Fitting a minibinder to an acidic surface on a DUF4375 protein

A surface crowded with aspartate and glutamate poses an awkward chemical problem. Its charges attract lysine and arginine, but they are also comfortable in water, and a binder has to offer something in exchange for the water it displaces. The site considered here, on a DUF4375 domain-containing protein from Bacillota, mixes many such acids with several aromatic side chains.

The target sequence, which may be one domain of the protein, was: MGLDIRVFKNLKVVENPQLDEDGAVENCETEWTPGESMKWSEEHFPGRGEGVDPDKVYTWEDSFSFRAGSYSGYGWWRRKLEEFKGDNAFQELINFADNEGTIGPVVSKKLAKDFNEHADAAREYARTLGDAGEVWLYLYDDWKKAFEMASENGAVDFY

The starting design, a 65-residue minibinder, was: PRYPPLTREYAEFRLRKIIRKVKRYFRRYMKKHGDSEELRRFLKAFIREIKRRFRQFLKDNGLDD

Computed backbone of the complex, before any changes:
């Protein structure tokens, strides 16, 4: 079991979504419903989803997905991110849910800036992690891409 | 909390996500390969089995009360 990340660029509200008894959207192929997952994350991490309405169904222009790791692997990755620059950056990701929730475009813009500003230093930091550094840096770059894309009126979905 | 505790309520969140994902896959499959009554019946049976296994999961974890 682990964390999968789904990233969206340029969300648009679906005006008349048709939902079935399980809440699945029947009338749109490119759809995302933030829903109960986002409601939970907004309760516990208020503001992370700014720019996204959990009660809406969205379509999107482009998407990207990746595996952030097993739950223990994601925990390790975030601990290293905190050790790297946690005092100065990345806090909206470091202090967020492990496996549910939504980060909206406003917070994604700030996180994208953090990832961009520290990218050179992150390559140097990865060298200090020995054999694990290559994987750590690869995920750093996936997360950077995620927040860059989501900052364009999008979102990052933790599932 | 960094993740929801394993409660009946959270387990039900996860079940709904699984069912929606399965239904989304089947709709795309039927659009690409043809819509048939056999596939619709298979989907219904598949969802029923998922729900049955979920009830057993709740029982096994002391969440069925």
């Amino acid at each position: 079991m682990g964390l999968d990340i789904r990233v969206f660029k340029n969300l648009k509200v679906v005006e008349n979504p048709q939902l079935d008894e399980d809440g699945a959207v029947e009338n749109c192929e490119t759809e995302w419903t933030p829903g109960e997952s986002m409601k939970w994350s907004e309760e516990h991490f208020p503001g992370r989803g700014e720019g996204v309405d959990p009660d809406k169904v969205y379509t999107w222009e482009d998407s990207f997905s990746f595996r952030a790791g097993s739950y223990s692997g994601y925990g390790w990755w975030r601990r290293k991110l905190e050790e790297f620059k946690g005092d100065n950056a990345f806090q909206e990701l470091i202090n967020f849910a492990d496996n549910e929730g939504t980060i909206g475009p406003v917070v994604s813009k700030k996180l994208a800036k953090d990832f961009n500003e520290h990218a050179d230093a992150a390559r140097e930091y990865a060298r200090t992690l020995g054999d694990a550094g290559e994987v750590w840096l690869y995920l750093y770059d996936d997360w950077k891409k995620a927040f860059e894309m989501a900052s364009e009126n999008g979102a990052v979905d933790f599932y | 909390p960094r993740y929801p505790p394993l409660t009946r309520e959270y387990a039900e969140f996860r079940l709904r996500k699984i069912i929606r994902k399965v239904k989304r896959y089947f709709r795309r499959y039927m659009k690409k390969h043809g819509d048939s009554e056999e596939l619709r019946r298979f989907l219904k049976a598949f969802i029923r089995e998922i729900k049955r296994r979920f009830r057993q999961f709740l029982k096994d974890n002391g969440l069925d009360d």

Every structure described here, and every gain, loss or tie, was computed rather than measured. Each variant was built on the best design so far and compared with it. Substitutions always refer to the binder, which at the outset had no reliably modelled position on the target.

R2T, in the binder's N-terminal loop, was predicted to impair binding. Threonine removed a positive charge and shortened the side chain, but neither version docked convincingly, so no contact could account for the difference.

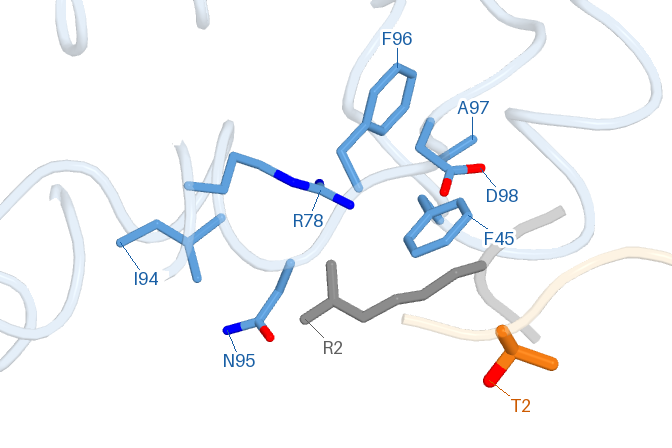
R2T near target Phe45, Arg78 and Ile94 to Asp98, with the old side chain gray, the new one orange and target residues blue. Only one of the repeated predictions is pictured each time, with dashes for its possible hydrogen bonds; only those that persist from model to model count as bonds in the text.

Predicted binding also weakened with K23R, in the binder's first helix. The substitution kept the charge while exchanging an amine for a broader guanidinium group. The placement remained uncertain, leaving the loss unexplained.

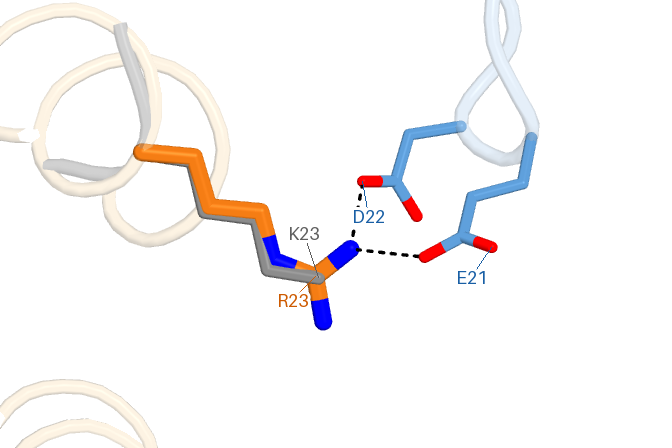
K23R beside target Glu21 and Asp22, with the old binder laid onto the new pose.

Y10L, earlier in that helix, was predicted to impair binding. Leucine is hydrophobic but lacks tyrosine's flat ring and hydroxyl. Without a dependable pose, there was no telling which feature mattered.

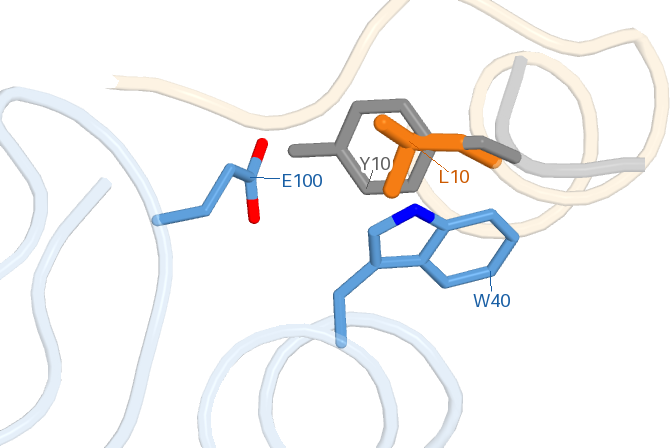
Y10L beside target Trp40 and Glu100, with the old binder laid onto the new pose.

R2A lowered predicted binding as well. It trimmed the loop arginine to a methyl group, and the binder still found no definite place on the target.

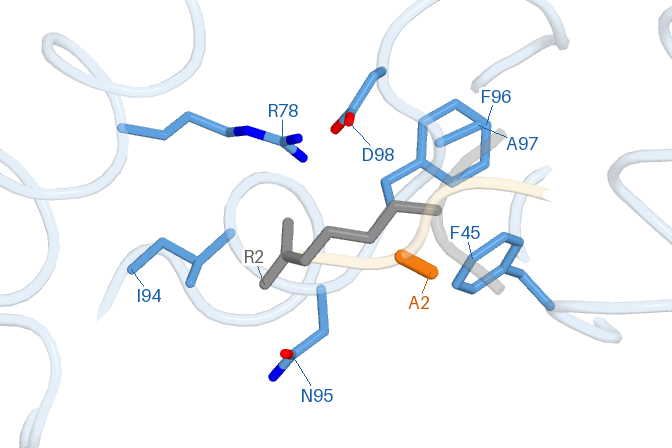
R2A near target Phe45, Arg78 and Ile94 to Asp98.

P1Q left predicted binding essentially unchanged. The flexible, polar glutamine at the binder's tip grazed target Trp40, His44 and Phe45, apparently too lightly to matter. It was not kept.

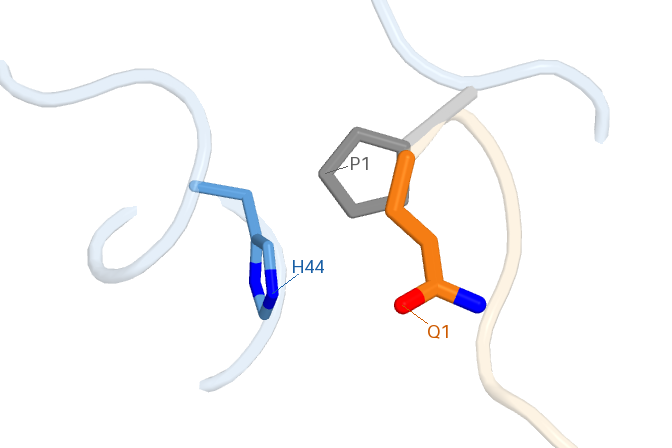
P1Q near target His44.

Y3M+R16Y was predicted to impair binding. The pair removed a ring from the loop and replaced a charge with a ring in the first helix. No clear pose emerged, and the two effects could not be separated.

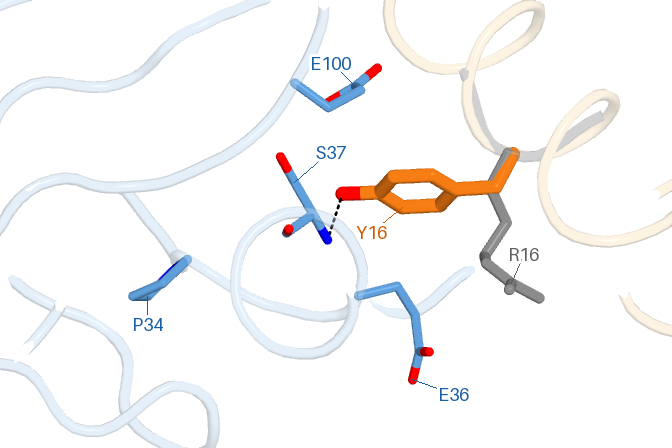
R16Y near target Pro34, Glu36, Ser37 and Glu100, with the old binder laid onto the new pose.

With F13Y+K23H, predicted binding again fell. Both lay in the first helix, one adding a hydroxyl to a ring and the other replacing lysine with shorter, mostly neutral histidine. Docking stayed unresolved, so neither could be singled out.

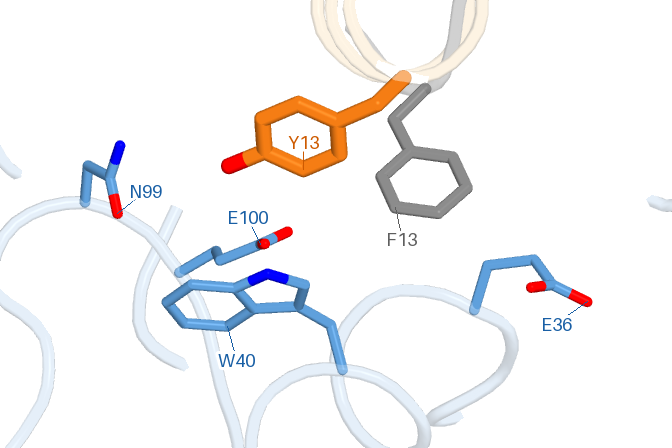
F13Y among target Glu36, Trp40, Asn99 and Glu100.

R20Y was predicted to impair binding. Exchanging this helical arginine for an aromatic ring did not settle the binder's position, and there were no trustworthy contacts to interpret. The starting design remained the best design so far.

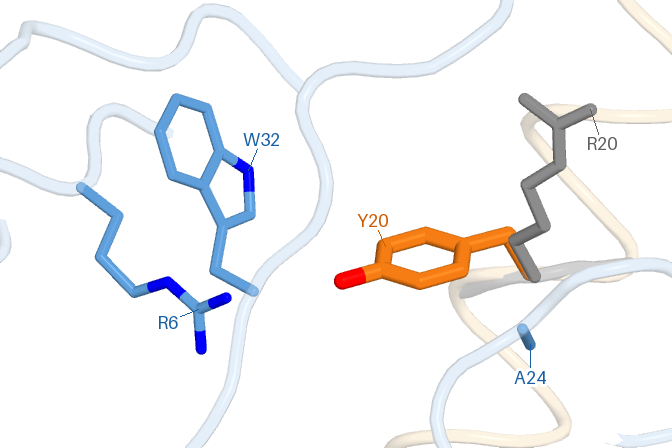
R20Y near target Arg6, Ala24 and Trp32, with the old binder laid onto the new pose.

R24Y, one helical turn further along, was predicted to improve binding. The binder now took up a defined pose, with Tyr24 resting against target Arg6, Cys28 and Tyr159. Although the wider surface was acidic, this spot held a positive charge. A tyrosine ring can lie against both arginine and another aromatic ring, which probably suited it better than a second positive charge. Tyr24 was carried forward.

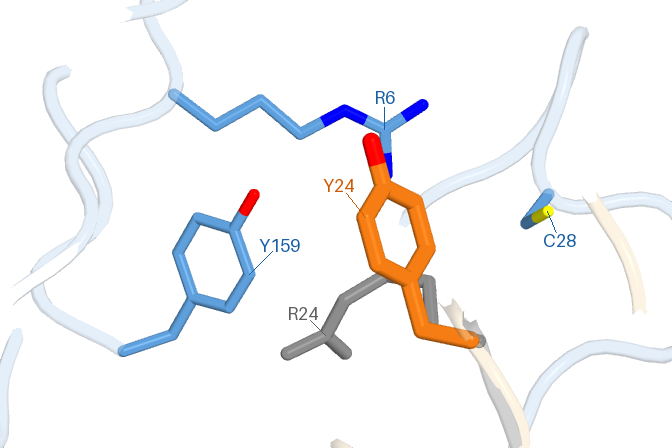
R24Y against target Arg6, Cys28 and Tyr159, with the old binder laid onto the new pose.

K17M, also in the first helix, brought a predicted improvement in binding. Lys17 had hydrogen-bonded to the backbone of target Asn99 and leaned on Glu100 and Tyr159. Met17 kept the Glu100 contact and settled against Glu36 and Ser37, while binder Ile19 and Arg20 lost contact with the target loop around Asp22. Lysine had formed no salt bridge here, so a flexible, uncharged chain may have filled the space with less cost in shedding water. Met17 was kept.

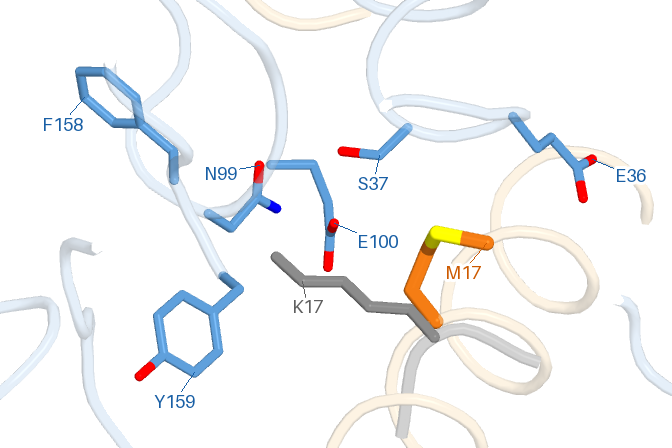
K17M among target Glu36, Ser37, Asn99, Glu100, Phe158 and Tyr159.

F13Q+M17F was predicted to impair binding severely. Binder Phe13 had been lying against target Glu36, Trp40 and Glu100, with Met17 beside it on Glu36, Ser37 and Glu100. After the change, the binder no longer had a credible pose. Losing the ring next to Trp40, forcing a rigid ring into methionine's space, or both could have been responsible.

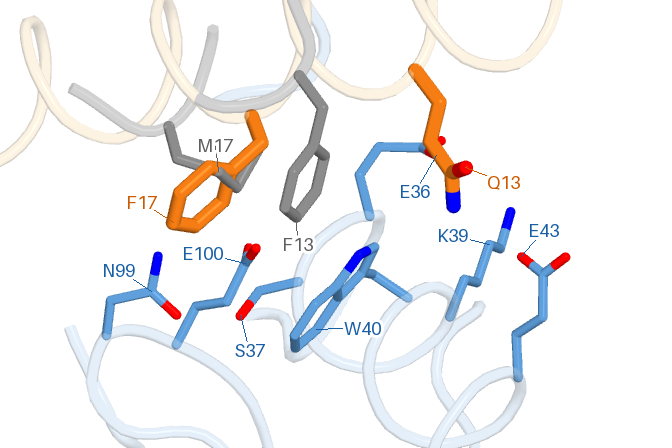
M17F and F13Q near target Glu36, Ser37, Trp40, Asn99 and Glu100.

P4S+Y25F was predicted to improve binding. In the loop, Pro4 had only brushed target Trp40, and Ser4 made no lasting contact. In the helix, Phe25 preserved Tyr25's packing on target Tyr159 but gave up its hydrogen bond to Asp4. That bond seemed dispensable, although the contacts did not explain the gain or show which substitution supplied it. Both entered the best design so far.

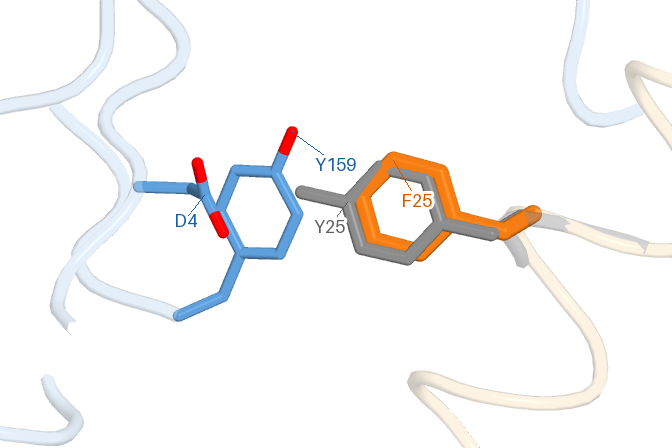
Y25F beside target Asp4 and Tyr159.

R2I made no appreciable difference to predicted binding. Binder Arg2 had donated a hydrogen bond to the backbone of target Ile94 while sitting close to the like-charged Arg78. Ile2 had no persistent partner. Losing a bond and relieving a repulsion may have cancelled out here, though that would not explain the earlier losses with threonine and alanine in the undocked design. Arg2 stayed.

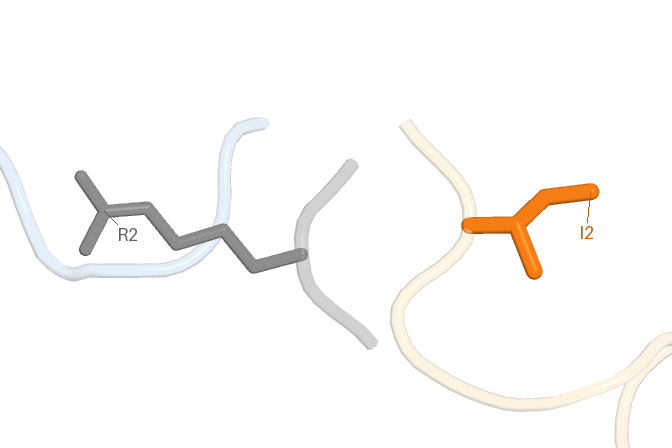
R2I, with the old binder laid onto the new pose and no target residue close enough to be drawn.

R28Y, further along the first helix, weakened predicted binding. Arg28 had formed a salt bridge with target Glu29, which tyrosine could only lean against. Binder Tyr24 also traded its packing and hydrogen bond with target Arg6 for contacts with Ala24 and Val25, and binder Lys21 lost a hydrogen bond to the backbone of Gly2. The charge pair may therefore have helped hold its neighbors in place.

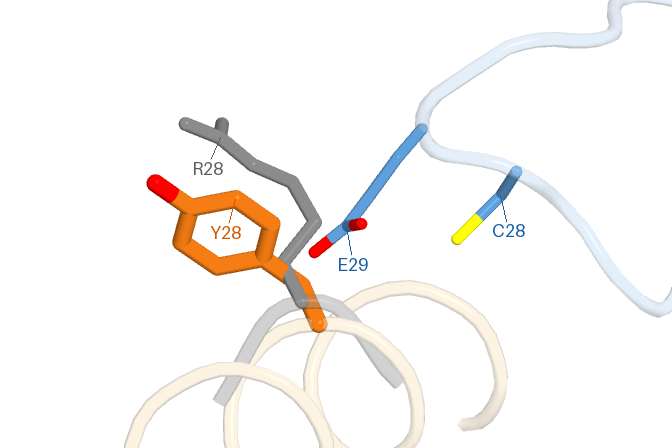
R28Y beside target Cys28 and Glu29.

Y24R, which restored the original residue, was predicted to impair binding sharply. Tyr24 had hydrogen-bonded to target Arg6 and packed against Arg6, Cys28 and Tyr159. Arginine still touched Arg6 and Cys28, but it lost the bond and the Tyr159 contact and brought two positive charges together. Binder Ile19 and Arg20 picked up contacts along target Asp22 to Ala24, while Met17 left Glu36 and Arg2 left Ile94 and Arg78. Together with R24Y, this suggested that the tyrosine anchored the helix.

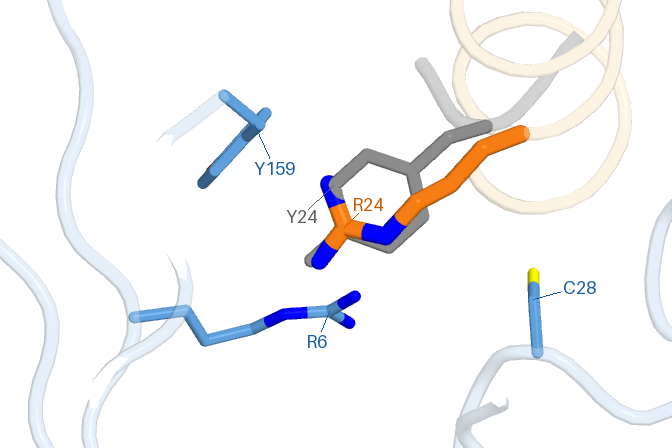
Y24R against target Arg6, Cys28 and Tyr159.

R28E was predicted to impair binding. Reversing the charge removed the salt bridge to target Glu29, and Glu28 merely skimmed Cys28. The hydrogen bonds from binder Tyr24 to Arg6 and from binder Arg2 to Ile94 also disappeared. Since both a neutral ring and an acid had fallen short, this position appeared to need a positive partner for Glu29.

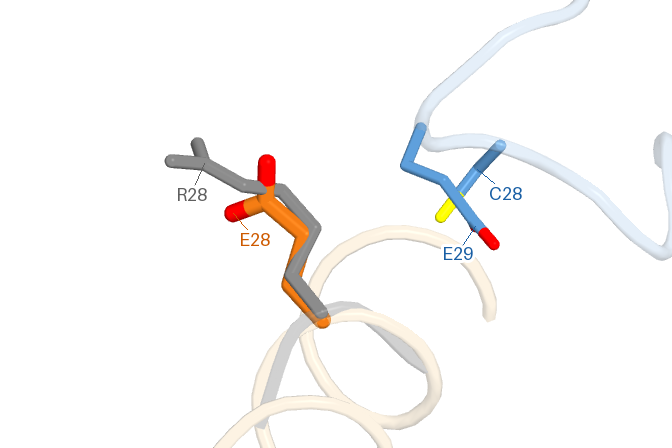
R28E beside target Cys28 and Glu29.

K21G caused a large predicted loss of binding. From the middle of the helix, Lys21 had formed a salt bridge with target Asp4, hydrogen-bonded to the backbones of Gly2 and Tyr159, and packed along Tyr159. With glycine, no reliable pose remained. The lysine had put both its amine and its hydrocarbon stem to use, and glycine offered neither. Glycine also tends to destabilize helices, which may have added to the loss.

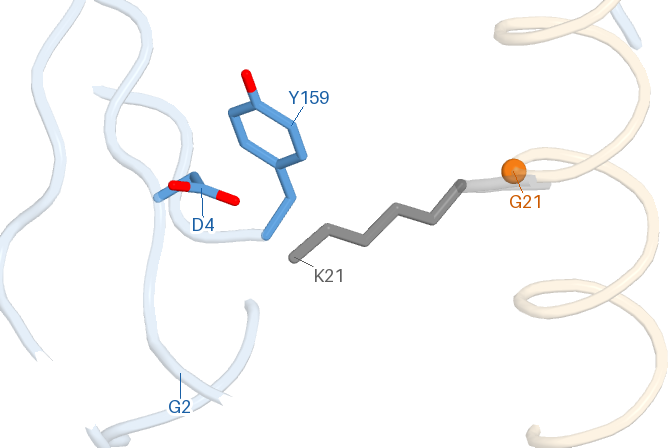
K21G near target Gly2, Asp4 and Tyr159.

S4F, in the N-terminal loop, was predicted to improve binding. Where Ser4 had lacked a regular partner, Phe4 nestled against target Trp40, His44 and Phe45. A large hydrophobic ring could plausibly cover this aromatic cluster in a way that serine and proline could not. Binder Arg20 also gained a hydrogen bond to the backbone of target Thr33, and Arg2 no longer sat close to Arg78. Phe4 was retained.

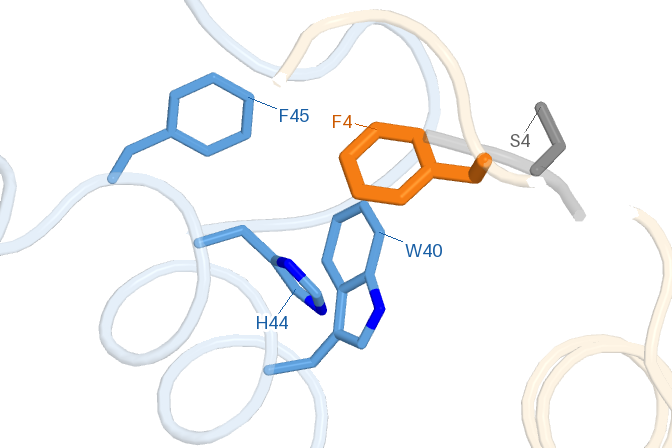
S4F against target Trp40, His44 and Phe45.

The best design overall combined P4F+K17M+R24Y+Y25F. It had a confidently modelled interface and was predicted to bind far better than the starting design.

Its sequence was: PRYFPLTREYAEFRLRMIIRKVKYFFRRYMKKHGDSEELRRFLKAFIREIKRRFRQFLKDNGLDD

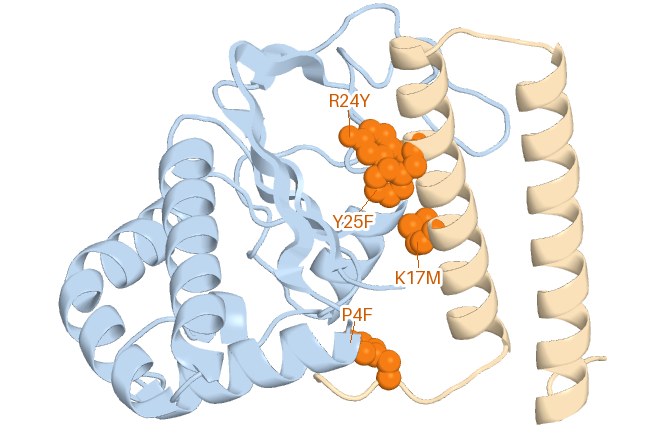
The whole final complex, with the target pale blue, the binder pale orange and side chains that differ from the start shown as orange spheres.

For this target, the predictions favored a helix that set uncharged side chains on two patches and matched the surrounding acids with positive charges. At one patch, binder Phe4 covered target Trp40, His44 and Phe45, Tyr10 and Phe13 also met Trp40, and flexible Met17 lay against Glu36, Ser37 and Glu100. At the other, binder Tyr24 packed on target Arg6, Cys28 and Tyr159 and hydrogen-bonded to Arg6, while Phe25 added a second ring against Tyr159.

The charges with the clearest support were binder Lys21, paired with target Asp4 and nearby backbone, and binder Arg28, paired with Glu29. Further modelled salt bridges, less directly tested, joined binder Arg14 to Glu100, Arg16 to Glu36, Lys23 to Asp20 through Asp22, and Arg27 to Asp20 and Glu26.

The predictions argued against placing a positive charge opposite target Arg6, removing the binder's lysine at 21, neutralizing or reversing the charge at 28, or disturbing Phe13 and Met17 together. They favored aromatic rings at binder positions 4 and 24, methionine over lysine at 17, and basic side chains where a target acid was within pairing distance.